# Minibinder design against a Chloroflexota DUF177 protein

The target is a DUF177 domain-containing protein from Chloroflexota.

Target sequence: MTLKKNDPLRLDVSYLVKESPGTRREFDFNFTQLSLPGDLLLVDIHGVIAVSVTEDGVIAEGKIIALTELDCNRCLEDYWQPVNIRFTEMFTYHPAENTPENLEQLLPSDGSIDLTPIIRDYAVLDLPISQACKPDCKGLCPVCGANLNEGDCGHRLESIDPRLEGLRELLEKGGEVNRKS

Starting binder: QEAARDYSEAEYYRKAERLQEEIKRLEDQMEEVREKYKDDPKAEAKKILPLYLAKKEARKELRELRQ

Co-folded model of the target and the binder:
């Protein structure tokens, strides 16, 4: 994939470079959908991104809500999972000579921030560890695989017709006792 | 389903959820710092940096755990 000049996920902050510390700009982040690397689709995206100038670079912060479609681990149905992204990333104007482990990123020379890897990484790490369509999902019947949230499929380990078992008990002792209780 | 296997999975889930909660707590603290120091950008940046580093470490740990 080649870089496009019309990339909506590239944030141009070049005009902020070397402004006085504390200068701040906000950007609306609203999309009907975004397809992100790793087959991650976000829909109904709403949020705000703020960029603030520091002495050594900029801080980019975002508060974004969206939905993504996940498969429930219990009943296997698709469901819409809310995603709540709150990111903070620090960028520096200078090479990371002052940081032993490159804890800050270098701001690209064209003054643009690529939001794609940031949004994707934060969204993936915010996904629930246990993916269930609802907290009390009943899952699938172990006998027939029916979705137990939609109704009782009627399967039981003891679903043998009692009328037939009653007659056959004369031959062998087995099964459950027929009683009125 | 062995009880020993269930304990191992429960430990993984508990640890991963604890890291997610810690990350959210750090995000809340950063927001509080931003509001408290909005008129003092030097102080804001100095207060944000240690929270940012702690959050980055927690995220790294969570990423490794989920791999």

All structures and binding outcomes here come from computation, not from experiment.

## The L125 edge and the strand face

The first mutant, E17N/L62A, ranks worse than the starting binder. E17, on helix 1, only grazes target I129, while L62, on helix 2, rests against target L125. Neither replacement holds a steady contact, and the pose shifts. Trimming the leucine plausibly removes useful hydrophobic surface, though the swaps are not tested separately.

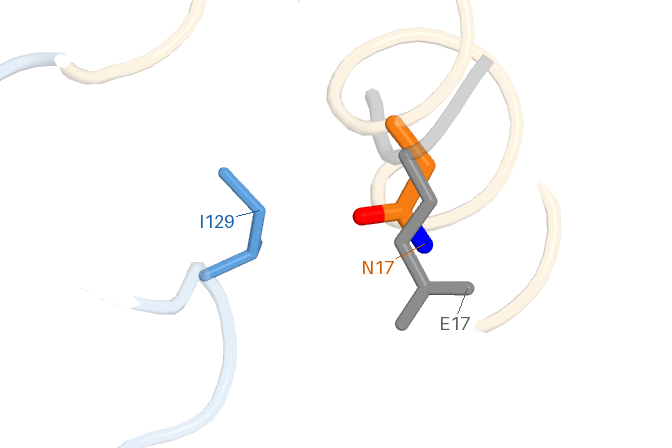
E17N beside target I129, with the old side chain in gray, the new one in orange and target residues in blue. Dashes in these pictures mark polar contacts in a single prediction; the discussion ignores those that don't recur across predictions.

E27M/M30F/R34N/R63W is predicted to impair binding. On helix 1, M27 and F30 still lie against target R86 and T88, respectively, but N34 gives up the arginine's salt bridge to target E61 and hardly reaches the surface. On helix 2, W63 trades a salt bridge with target D121 for packing on V124 and L125. Binder R59 also loses its bridge to D121, so weaker charge pairing may contribute.

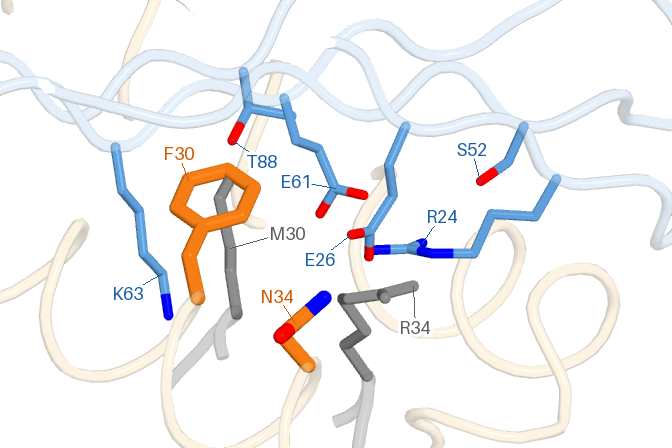
R34N and M30F with target R24, E61, K63 and T88.

With E27K/E31Q/L53A/R63N, the modelled interface deteriorates sharply, and no reliable pose emerges. In the parent sequence, E27 lies against target R86, E31 pairs with target K63 and R86, L53 covers target L103, and R63 pairs with target D121. Adding a lysine and removing an acid beside a basic patch could be costly, as could shortening L53.

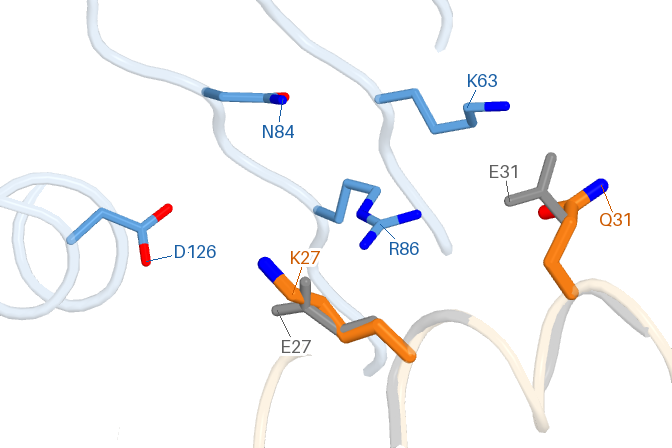
E27K and E31Q, laid onto the earlier design's pose, near target K63 and R86.

R63N alone ranks about level with the parent sequence. The bridge to target D121 disappears, while binder E27 gains contacts with target F87 and the T88 backbone. That bridge appears dispensable, which points to the other swaps, or their combination, in the previous mutant. The starting binder remains the parent sequence.

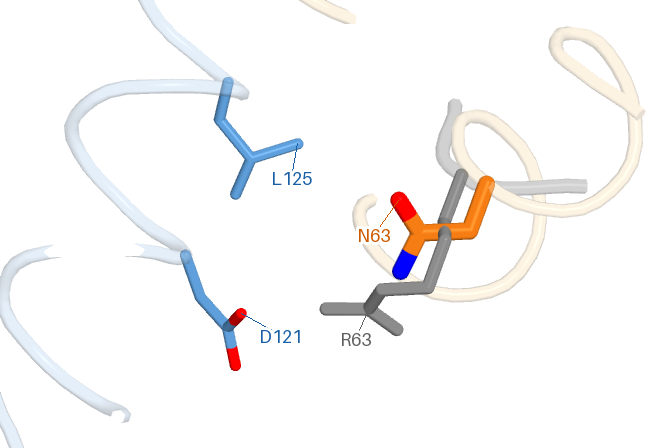
R63N with target D121 and L125.

## Around target M90, L103 and T54

Y52M is inferior by the score. The helix 2 tyrosine lies across target T88, E89 and M90 and hydrogen-bonds to the L103 backbone. Methionine touches E89, M90 and L103 but loses both the bond and the T88 contact, and binder L49 comes off M90. A flexible chain may fill this space less well than the ring.

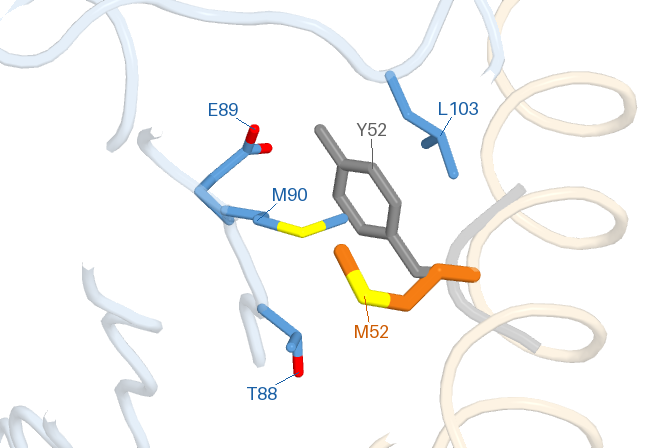
Y52M with target T88, E89, M90 and L103.

R34L/Y52L is predicted to improve binding. R34 pairs with target E61 but also sits near the positive R24 of the target. Leucine removes that likely repulsion and settles against I59 and E61. L52 fits against target T88, M90 and L103, and binder E27 again picks up F87 and the T88 backbone. Either leucine could drive the gain, but a good design evidently does not need the tyrosine's hydrogen bond. This mutant becomes the parent sequence.

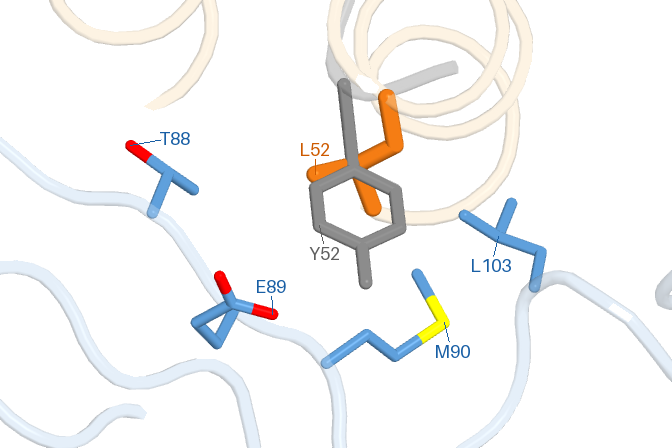
Y52L with target T88, E89, M90 and L103.

L49M leaves the ranking essentially unchanged and is not kept. The helix 2 leucine now contacts target P100 and L103, and methionine extends this to M90 and T99. The wider reach brings no clear benefit.

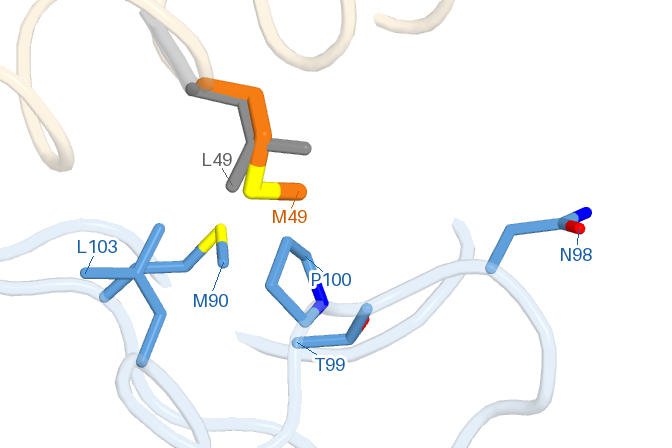
L49M with target M90, T99, P100 and L103.

The modelled interface improves with A45V. Alanine, early in helix 2, scarcely reaches target T54, whereas valine sits firmly against it. The extra methyl groups probably fill a small gap, outweighing the loss of a distant hydrogen bond from binder R66 to the target V124 backbone. V45 joins the parent sequence.

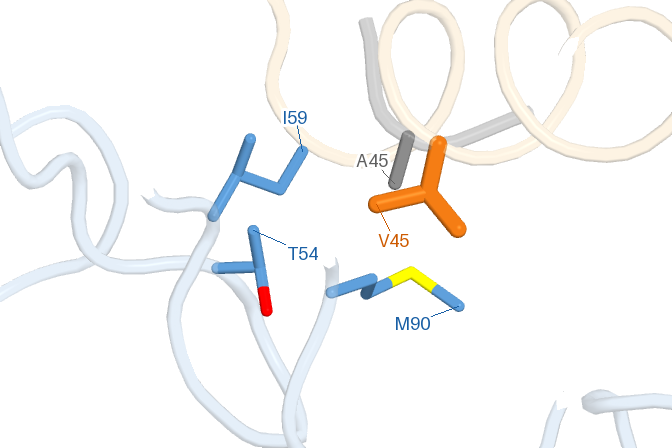
A45V with target T54, I59 and M90.

## The target's 125–129 segment and T88

A3L/Q20E/E27V/V45Q ranks far worse and yields no dependable pose. A3 has no stable contact, but the other positions do. Q20, on helix 1, hydrogen-bonds to the backbone of target L125 and L127, and glutamate lacks its amide donor. Valine at 27 cannot make the glutamate's side-chain hydrogen bonds to target T88, and glutamine at 45 puts a longer, polar chain by target T54. Any of these could be responsible.

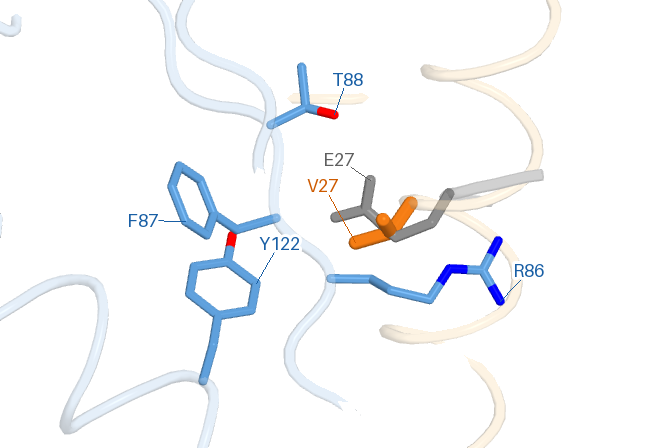
E27V with target R86, F87, T88 and Y122.

Q20N/L52F is predicted to impair binding severely. The shorter asparagine loses the backbone bonds and the contact with target I129, only brushing L125. F52 keeps target M90 and L103 but exchanges T88 for E89, and binder E27 loses a hydrogen bond to T88. Poor reach at 20 and altered fit at 52 are both plausible causes.

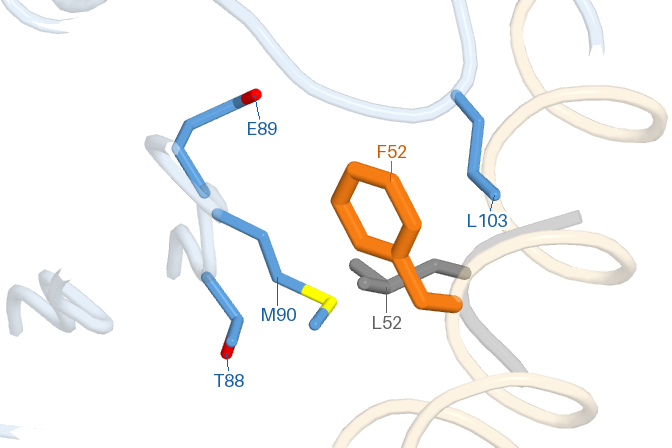
L52F with target T88, E89, M90 and L103.

D6G/R66M makes no appreciable difference to the score. Position 6 has no lasting target contact either way. R66, near the end of helix 2, bonds to the target L127 backbone and leans on L127 and I129, while methionine only skims V124, L125 and I129. These terminal contacts seem to matter little.

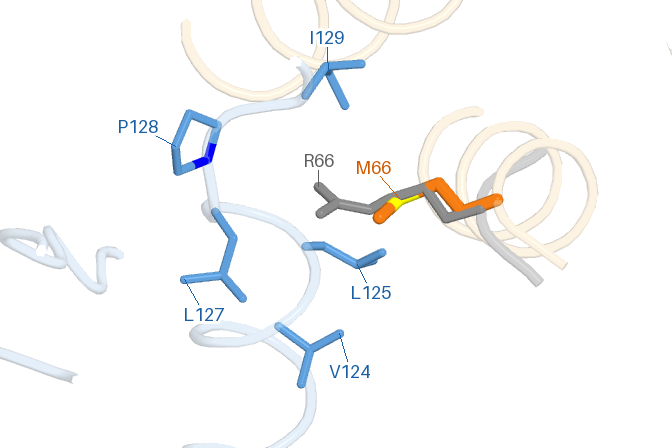
R66M with target V124, L125, L127 and I129.

E2M/R5E/Q20M/E31D also ranks alongside the parent sequence. Positions 2 and 5 make no steady contact. M20 replaces the backbone hydrogen bonds with packing against target D126 and I129, suggesting that a long neutral chain can serve without them. D31 retains the salt bridge to target K63, loses the one to R86, and sits near the like-charged E61. Neither this mutant nor the previous one is carried forward.

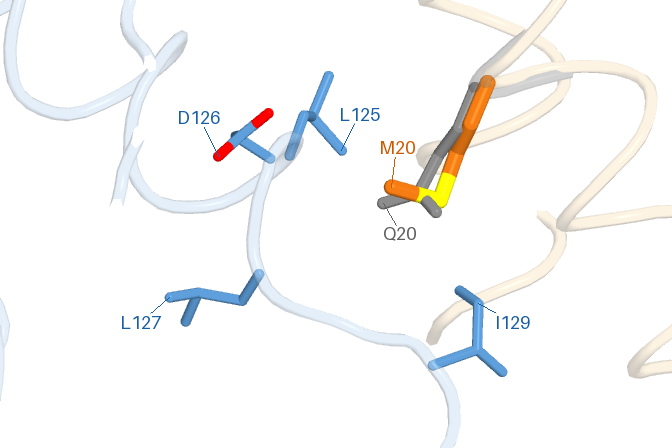
Q20M with target L125, D126, L127 and I129.

E27Q is neutral by the score and is not adopted. Glutamine still lies against target R86 and F87 and hydrogen-bonds to the T88 side chain, though no longer to its backbone. A negative charge seems unnecessary here.

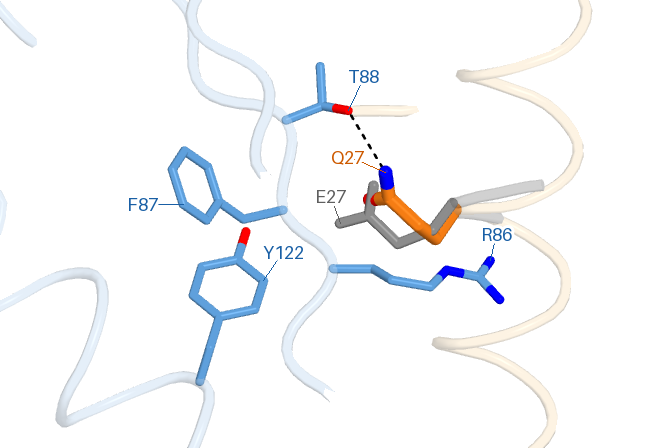
E27Q with target R86, F87, T88 and Y122.

E27Q/D39G/K55Q/L62Y is superior by the score and becomes the parent sequence. Q27 behaves as it does alone, and position 39, in the loop between the helices, stays clear of the target. On helix 2, Q55 gives up the lysine's hydrogen bonds to target Y122 and the T88 backbone, while Y62 takes the leucine's place on target L125. The contacts do not explain the gain. Glycine might ease the turn, or tyrosine cover L125 better, but neither is isolated.

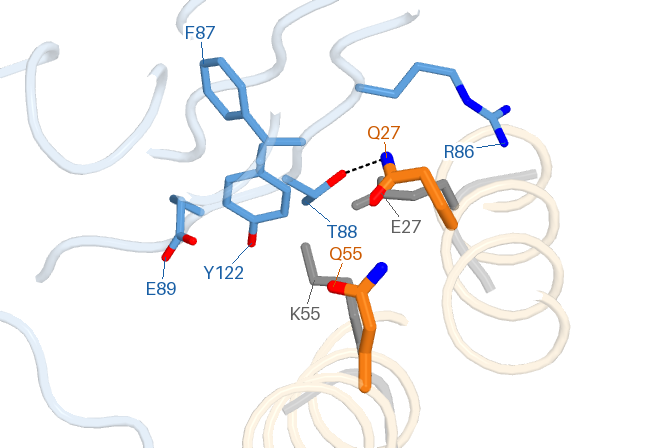
E27Q and K55Q with target R86, F87, T88 and Y122.

E17F produces no meaningful change in predicted binding and is not retained. E17 already rests on target I129 in this parent sequence, and the aromatic ring finds no further partner.

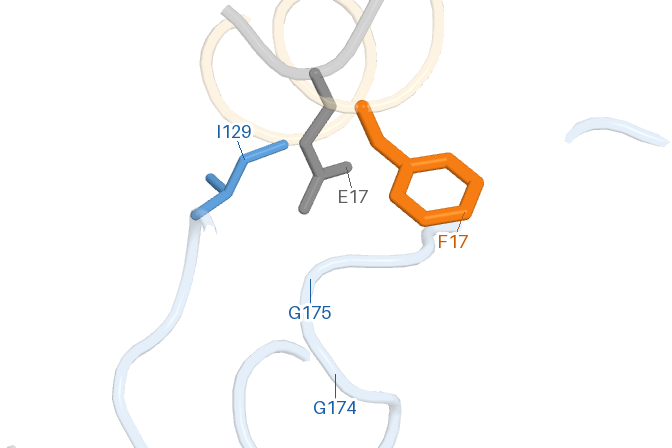
E17F with target I129, G174 and G175.

## The whole interface

The best design carries E27Q/R34L/D39G/A45V/Y52L/K55Q/L62Y. It ranks far better than the starting binder, with a confidently predicted interface.

Final binder: QEAARDYSEAEYYRKAERLQEEIKRLQDQMEEVLEKYKGDPKAEVKKILPLLLAQKEARKEYRELRQ

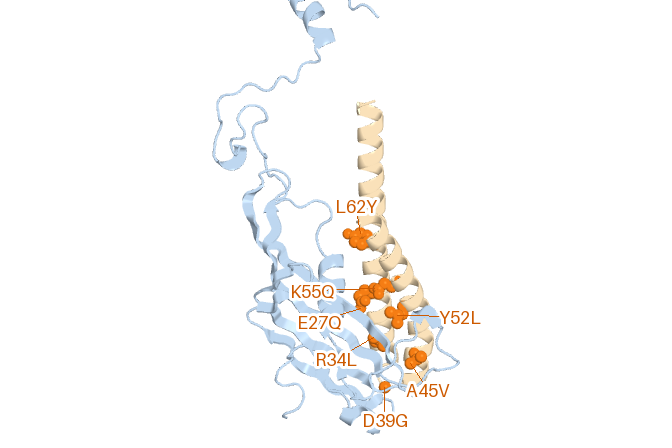
The final complex, with the target in pale blue, the binder in pale orange and side chains that differ from the start as orange spheres.

The predictions favor hydrophobic side chains along the middle of the interface: binder L34 on target I59 and E61, V45 on T54, and L49, L52 and L53 around M90 and L103. V45 is the only gain shown by a single swap. A large side chain at binder 62 covers target L125, and binder Y13, A16, E17 and Q20 surround target I129. Position 20 appears to suit a long neutral residue, glutamine or methionine.

On the polar side, the favored designs have glutamate or glutamine at binder 27 to hydrogen-bond with target T88, and acids at 28 and 31 facing the target's R86 and K63. The arginines at binder 63 and 66 look replaceable.

The predictions argue against methionine at binder 52. More tentatively, since these appear only in combinations, they disfavor asparagine or glutamate at 20, lysine or valine at 27, glutamine at 45, phenylalanine at 52, and alanine at 53 or 62.